Substitutions in a minibinder against a nucleoside phosphorylase

The target was pyrimidine/purine nucleoside phosphorylase from Rhodocyclales.

Target sequence: MTEKTLIEGVSVAKEANVYFGGKCVSHNLTLADGTRKSVGVVLPATLTFTTASPEVMEIVAGACSVRMGGDAEWRSFEAGQTFKVAGSSSFDIQVVGSPMHYVCHFG

Starting minibinder: SGGEEEEEAERIRRMREKIVELVSAWPEVARELGEEPEYMNIPYDGNDPDAIKEVAKQFGFTDEDWEELLRLESYEEVVELVRRVRRRLA

Co-folded model of the target and the binder:
Amino acid sequence: MTEKTLIEGVSVAKEANVYFGGKCVSHNLTLADGTRKSVGVVLPATLTFTTASPEVMEIVAGACSVRMGGDAEWRSFEAGQTFKVAGSSSFDIQVVGSPMHYVCHFG
Amino acid sequence: SGGEEEEEAERIRRMREKIVELVSAWPEVARELGEEPEYMNIPYDGNDPDAIKEVAKQFGFTDEDWEELLRLESYEEVVELVRRVRRRLA
Repeated sequence: MTEKTLIEGVSVAKEANVYFGGKCVSHNLTLADGTRKSVGVVLPATLTFTTASPEVMEIVAGACSVRMGGDAEWRSFEAGQTFKVAGSSSFDIQVVGSPMHYVCHFG
Repeated sequence: SGGEEEEEAERIRRMREKIVELVSAWPEVARELGEEPEYMNIPYDGNDPDAIKEVAKQFGFTDEDWEELLRLESYEEVVELVRRVRRRLA
């Protein structure tokens, strides 16, 4: 049973964001009420994400490990899980084996 | 050997810290100017100093701006630098 696999009624930026030599690709979305999101894929790699505003990262498929703000500890996340990120911060994401798919909820 | 690796890791950590400050200040300056603030979630190779510098270059920073950013000691100074860079690009 697949629920909430679609984001409906959005404007999608046609040009993708391509980062880190293609290891991360995303598209920006704008909802009818002006809410901003992005949907993306991280191929097996370790990346640093830096953000200005608070956001919630939702893992849609695959899995990853996340290390917040220079902490020594990694936490695992799988499809269906989320984690919150404070504004003006950075975090590391590590993907191993299979691609990880995410939604970034700004705000 | 060991000392050089630790010194490089510290340099990279400082570069990453300065990127956080730059990324934070960028929309703050936009709000100050009455402009629409940017929504940003920027992935990069946080262990590669060239990749870190490239993030700043994508904001329009010159090599000189980057060197200045690395020398700054306060967030207020970073905001001033961002203000200068944004005005140059406007």

All structures and binding outcomes here came from computation rather than experiment.

1. The first mutant was Asn41→His + Pro43→Ala, both in the binder's strand. Asn41 had hydrogen-bonded to target Glu55 and touched Phe49, Cys104 and Phe106, while Pro43 lay against target Tyr19, Cys24 and Phe49. The mutant far outperformed the starting design in silico and became the reference, the design on which further mutants were built. His41 kept the Glu55 bond, reached target Thr51 and added a hydrogen bond to Tyr19 involving the backbone; Ala43 kept proline's partners. Histidine may have filled its site better, and alanine may have suited a strand better, but their contributions could not be separated.

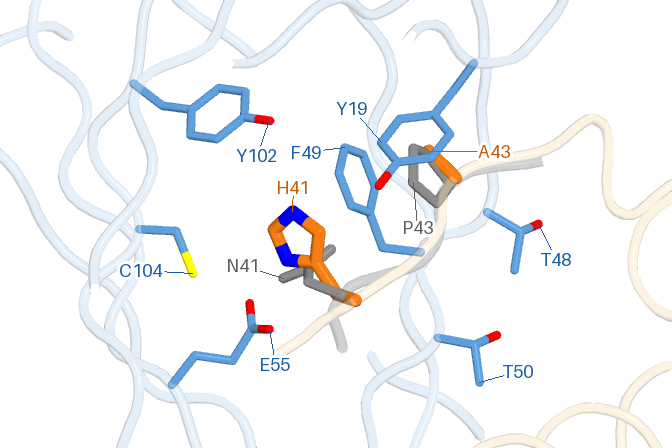
Asn41→His + Pro43→Ala, with old side chains gray, new ones orange, and target residues, including Tyr19, Phe49 and Glu55, blue. Each close-up shows one of several predicted models, with close polar atoms joined by dashes; the text goes by what most predictions agree on, which may be fewer bonds.

2. Tyr39→Asp + Asp45→Met changed the loops flanking the strand, where Tyr39 had touched target Arg36 and Phe106, and Asp45 target Phe20. The predicted effect was strongly negative. Asp39 formed a salt bridge with Arg36 and Met45 reached target Leu47, but binder Ile19 lost its contact with target Thr50, and binder Tyr44 its hydrogen bond there. These central losses may have outweighed the peripheral gains.

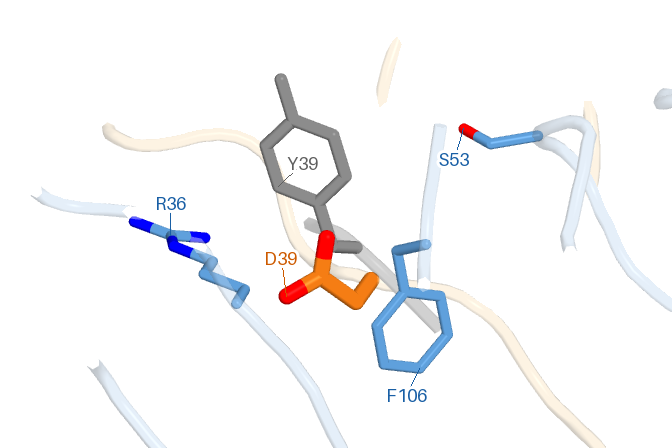
Tyr39→Asp beside target Arg36, Ser53 and Phe106.

3. Ile19→Glu + Ala43→Gly altered a helix residue resting on target Thr50 and the alanine facing target Tyr19, Cys24 and Phe49. By the score, this mutant was far inferior to the reference. Glu19 hydrogen-bonded to Thr50, but Gly43 only grazed the target, and binder His41 and Tyr44 lost some packing. Glycine's flexibility and missing methyl group plausibly loosened the strand.

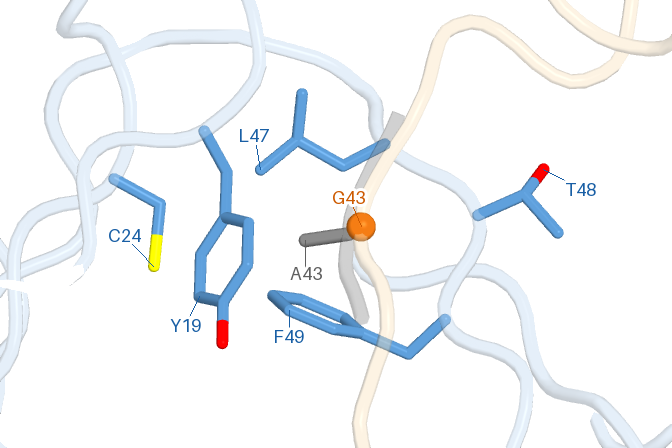
Ala43→Gly with target Tyr19, Cys24 and Phe49.

4. Next came Arg16→Lys + Tyr39→Gly. Arg16, on the binder's helix, had lain against target Thr48 and formed a salt bridge with Asp92; Tyr39 had met target Arg36 and Phe106. The computed effect was about neutral, and the reference stayed. Both new residues made only glancing contact, and binder Gly46 lost its hydrogen bond to Thr48. The tyrosine ring was apparently dispensable, and lysine's charge may have sufficed near Asp92.

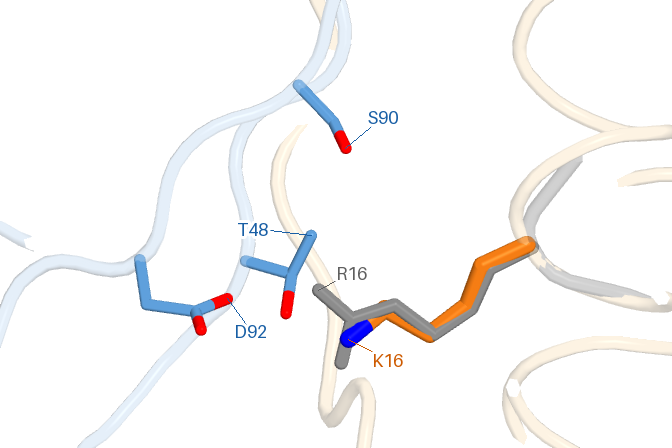
Arg16→Lys near target Thr48, Ser90 and Asp92.

5. Ser24→Asn + Tyr39→Asn replaced a helix serine hydrogen-bonded to target Ser88 and the tyrosine beside target Arg36 and Phe106. The pair was computed to be highly unfavorable. Asn24 still bonded to Ser88, Asn39 scarcely reached its neighbors, and binder Tyr44 lost its packing against target Thr50. Since glycine had been tolerated at position 39, the contacts did not readily explain so large a drop.

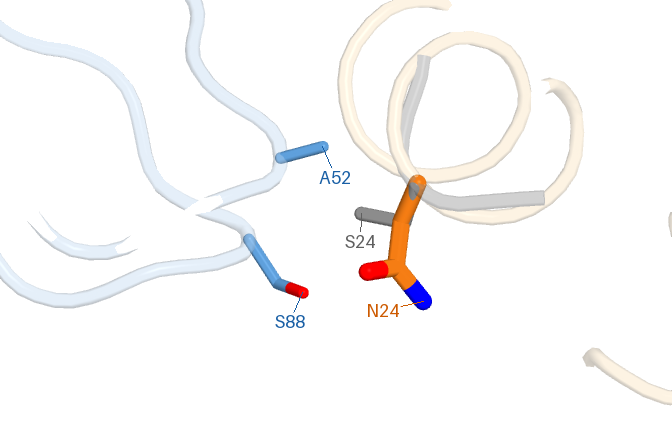
Ser24→Asn with target Ala52 and Ser88.

6. Tyr39→Arg + Asp45→Gln varied the same tyrosine and the loop aspartate resting on target Phe20. This mutant underperformed badly in silico. Gln45 stayed on Phe20, but Arg39 found no stable partner, and binder Ile19 and Tyr44 no longer packed against target Thr50. Repulsion between the new arginine and target Arg36 may have contributed.

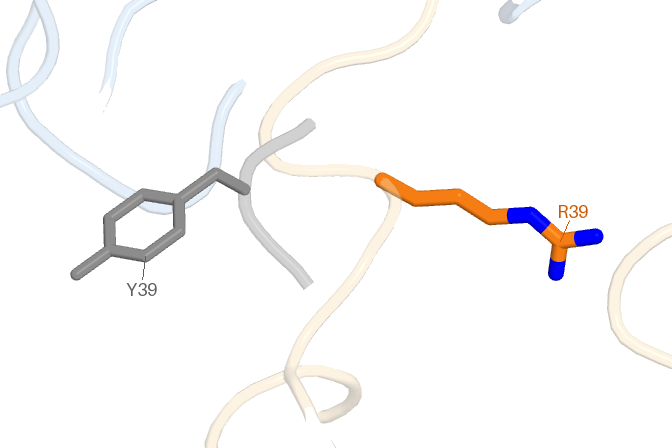
Tyr39→Arg, with the old binder overlaid on the new pose and no target residue close enough to draw.

7. In Ala43→Leu + Gly46→Tyr, the alanine had nestled against target Tyr19, Cys24 and Phe49, and the loop glycine had made a backbone hydrogen bond to target Thr48. The predicted effect was severely negative. The binder could not be placed reliably, so there were no contacts to interpret. Replacing two tiny residues may have disturbed the strand's close approach.

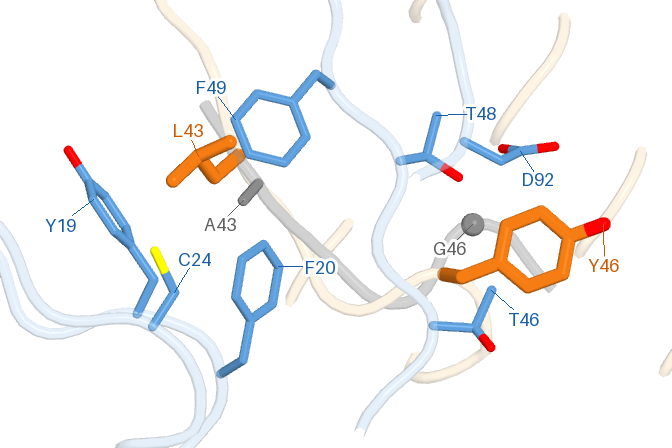
Ala43→Leu + Gly46→Tyr with target Tyr19, Phe20, Thr48 and Phe49.

8. Arg16→Ser + His41→Tyr exchanged the binder's partners for two target acids, Asp92 and Glu55 respectively. The result was inferior by the score. Ser16 made no lasting contact, while Tyr41 gave up Glu55 and hydrogen-bonded to target Ser26, Ser38 and Tyr102. Those new bonds probably did not make up for leaving the acids behind.

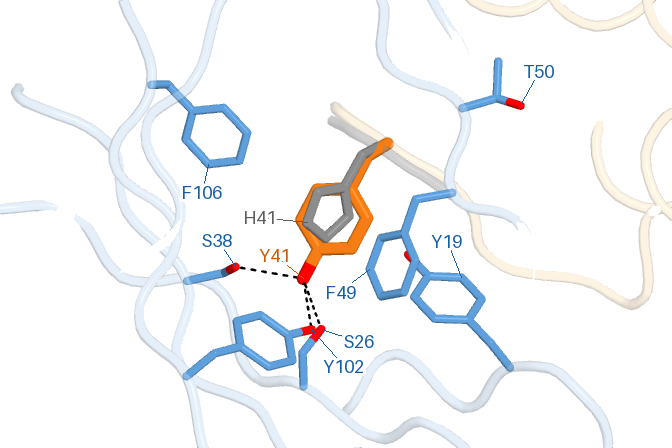
His41→Tyr among target Tyr19, Ser26, Ser38, Phe49 and Tyr102.

9. His41→Ser + Tyr44→Asp changed both ends of the strand. His41 had bonded to target Glu55 amid Phe49, Thr51 and Cys104; Tyr44 had paired backbones with target Thr48, covered Thr48 and Thr50, and hydrogen-bonded to the latter. In silico, the mutant underperformed by a wide margin. No dependable binding arrangement emerged, perhaps because the short replacements could not supply the packing of the two rings.

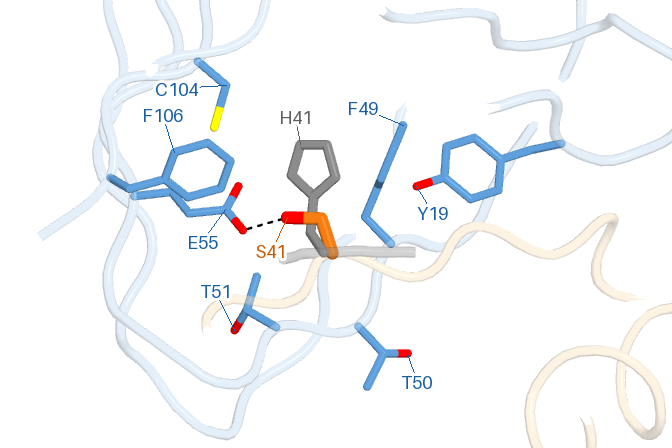
His41→Ser with target Phe49, Thr51, Glu55 and Cys104.

10. Tyr39→Phe + Met40→Glu involved adjacent loop residues. Tyr39 had leaned on target Arg36 and Phe106, whereas Met40 had only brushed target Thr51, Ala52 and Phe106. The mutant was superior by the score and became the new reference. Glu40 formed a salt bridge with Arg36, paired backbones with target Ala52 and Ser53, and packed against Ser53 and Phe106. Phe39 hardly touched the target, so glutamate seemed the likelier source of the gain, although neither substitution was tried alone.

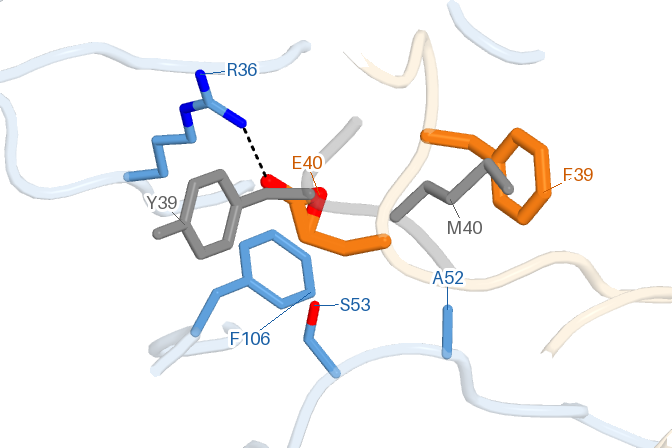
Tyr39→Phe + Met40→Glu beside target Arg36, Ala52, Ser53 and Phe106.

11. Arg16→Gln + Ile19→Tyr returned to the helix. In this reference, Arg16 had bonded to target Thr48 and Asp92, and Ile19 had just skimmed target Thr50. The combination was computed to be very unfavorable. The new tyrosine settled on Thr50, but Gln16 had no steady partner, binder Tyr44 lost its Thr50 packing, and binder Gly46 its Thr48 bond. Besides the cost of the missing salt bridge, the added ring may have competed with Tyr44.

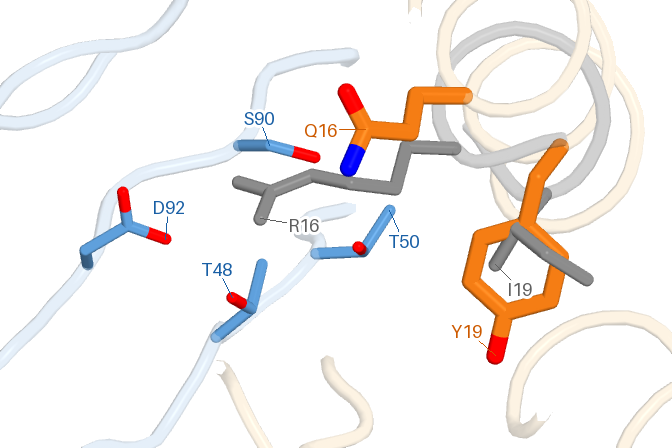
Arg16→Gln + Ile19→Tyr facing target Thr48, Thr50 and Asp92.

12. Leu33→Glu + Ile42→Val combined a helix position lacking steady target contact with a strand position whose backbone paired with target Thr50. The score was essentially unchanged, and neither substitution was kept. Glu33 stayed clear of the interface and Val42 preserved the pairing, likely because valine, like isoleucine, is β-branched and comfortable in a strand.

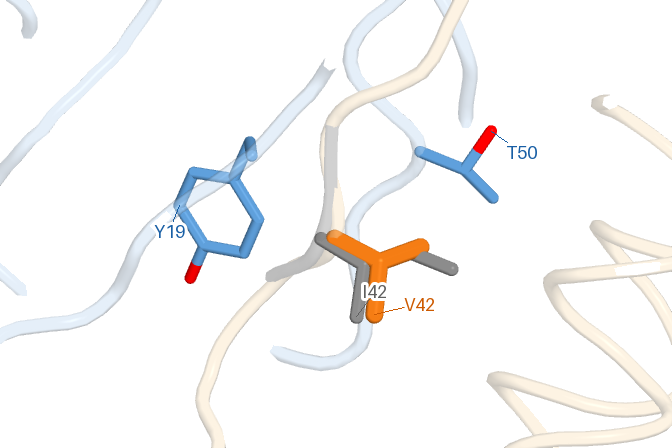
Ile42→Val near target Tyr19 and Thr50.

13. With Ser24→Ala + Ile42→Val, the old residues were the serine bonded to target Ser88 and the isoleucine paired with target Thr50. This mutant roughly matched the reference in silico and was not carried forward. Ala24 rested against Ser88 without the hydrogen bond, and Val42 held the pairing. The serine's hydroxyl therefore appeared to add little.

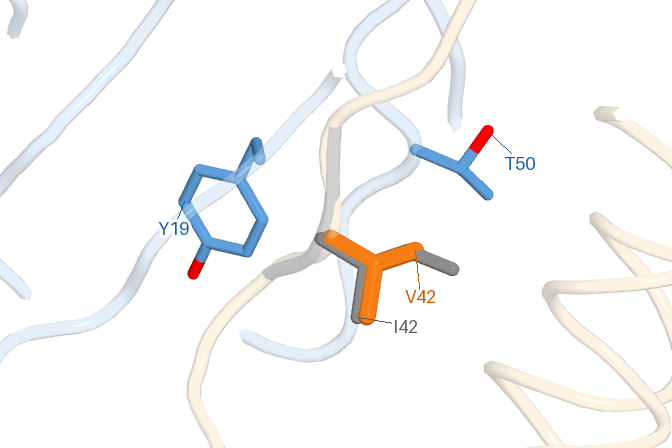
Ile42→Val alongside target Tyr19 and Thr50.

14. Pro27→Ala + Ile42→Val joined the same strand substitution, opposite target Thr50, to one at a helix proline lightly touching target Ala52. The predicted effect was negative. Both positions kept their contacts, and binder Glu40 lost its packing on target Ser53, as it had in both neutral valine mutants. That pointed to Pro27→Ala, possibly through a change in helix shape, since the contacts offered no explanation.

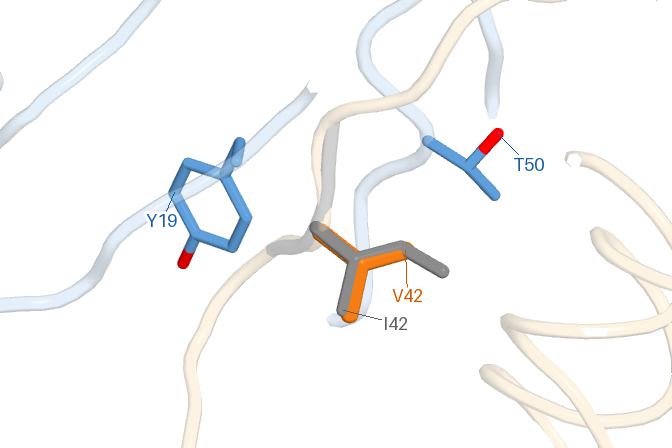
Ile42→Val with target Tyr19 and Thr50.

15. Ile42→Tyr + Tyr44→Thr replaced the residues paired with the backbones of target Thr50 and Thr48; Tyr44's ring had also covered both threonines. The mutant proved much inferior by the score. Backbone pairing survived and Tyr42 reached target Tyr19, but Thr44 supplied neither the packing nor the hydrogen bond to Thr50. Pairing alone was probably not enough at position 44.

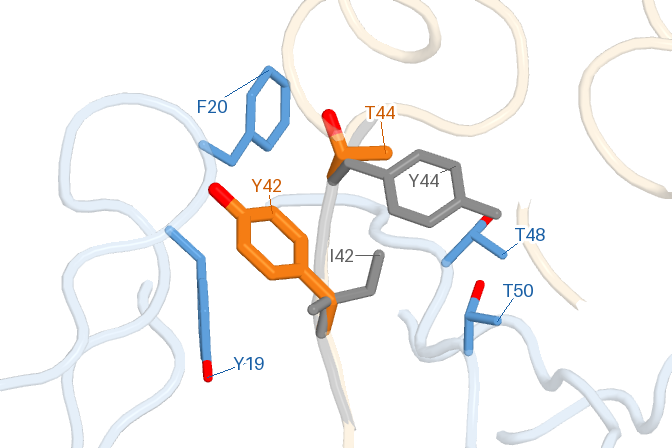
Ile42→Tyr + Tyr44→Thr with target Tyr19, Phe20, Thr48 and Thr50.

16. Arg16→Asp + Glu40→Met changed the residues salt-bridged to target Asp92 and Arg36, respectively. This was computed to be unfavorable. Asp16 held no stable contact, and Met40 made backbone bonds to target Thr51 and Ala52 but no longer engaged Arg36 or Ser53. Binder Phe39 came to rest on Arg36, which apparently did not compensate for the lost charge pairs.

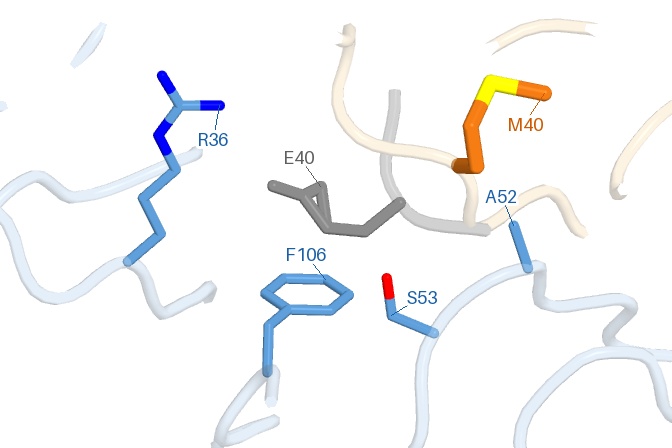
Glu40→Met near target Arg36, Ala52, Ser53 and Phe106.

17. In Glu36→Asp + Ala43→Phe, the binder's loop glutamate had grazed target Arg36, and its alanine had sat against target Tyr19 and Phe49. The mutant underperformed in silico. Asp36 had no steady contact, while Phe43 added target Cys24, Leu47 and Tyr102 to alanine's partners. However, binder Glu40 let go of target Ser53, and binder Tyr44 lost its hydrogen bond to target Thr50. The ring seemed to fit only at the expense of neighboring interactions.

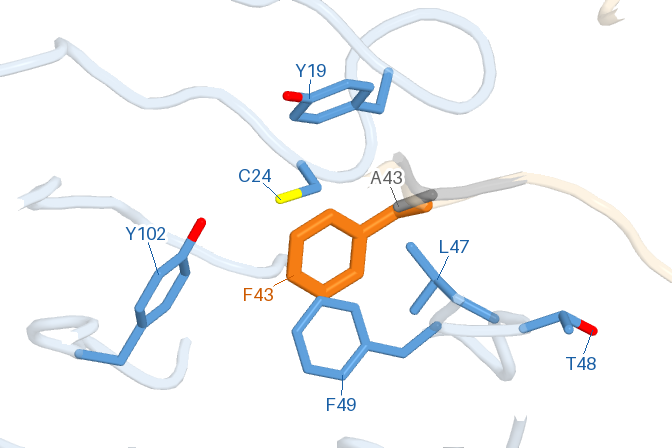
Ala43→Phe among target Tyr19, Cys24, Leu47, Phe49 and Tyr102.

18. Ala43→Leu + Tyr44→Asn altered the alanine against target Tyr19 and Phe49 and the tyrosine across target Thr48 and Thr50. The predicted effect was large and negative. As with the earlier Leu43 mutant, the binder's placement was uncertain. Leucine's branched shape, the missing tyrosine ring or both could have been responsible.

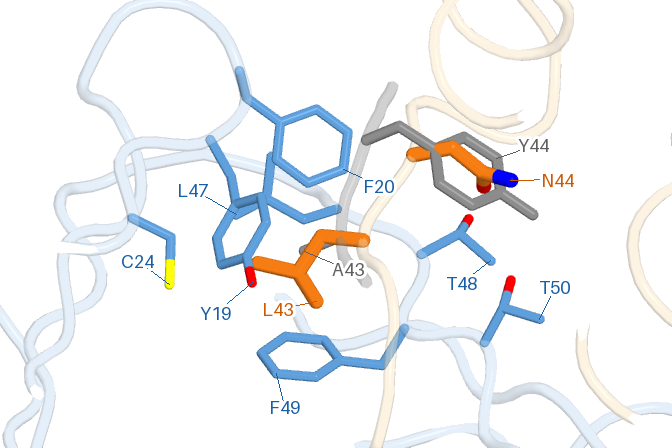
Ala43→Leu + Tyr44→Asn with target Tyr19, Thr48, Phe49 and Thr50.

The best design overall was mutant 10, carrying Tyr39→Phe + Met40→Glu + Asn41→His + Pro43→Ala. It was far superior to the start by the score, and its interface was modelled with confidence.

Final sequence: SGGEEEEEAERIRRMREKIVELVSAWPEVARELGEEPEFEHIAYDGNDPDAIKEVAKQFGFTDEDWEELLRLESYEEVVELVRRVRRRLA

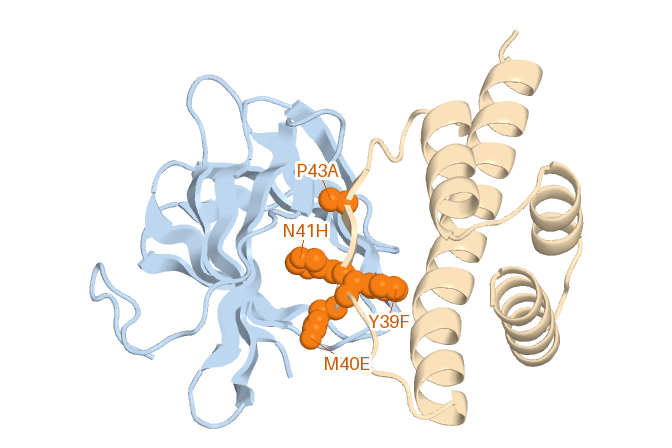
The whole final complex, with the target pale blue, the binder pale orange, and side chains that differ from the start as orange spheres.

The predictions favored a binder strand that paired with the target's backbone at Thr48 and Thr50. Along it, they preferred histidine at position 41, packed by target Phe49 and bonded to Glu55; isoleucine or valine at 42; alanine at 43, against target Tyr19 and Phe49; and tyrosine at 44, across both threonines. They also favored complementary charges on either side: glutamate at binder position 40 for target Arg36, and arginine, or perhaps lysine, at 16 for target Asp92. On the helix, Val20 and Val23 added hydrophobic cover over target Thr50, though neither was varied, and position 24 accepted serine or alanine.

Because substitutions came in pairs, the warnings were less certain. The predictions disfavored mutants that replaced the binder's His41, Tyr44, Asp45 or Pro27, removed the positive charge at 16, put glycine, leucine or phenylalanine at 43, or put aspartate, asparagine or arginine at 39. Extra contacts from larger side chains brought no predicted benefit when the strand's existing packing and hydrogen bonds were lost along the way.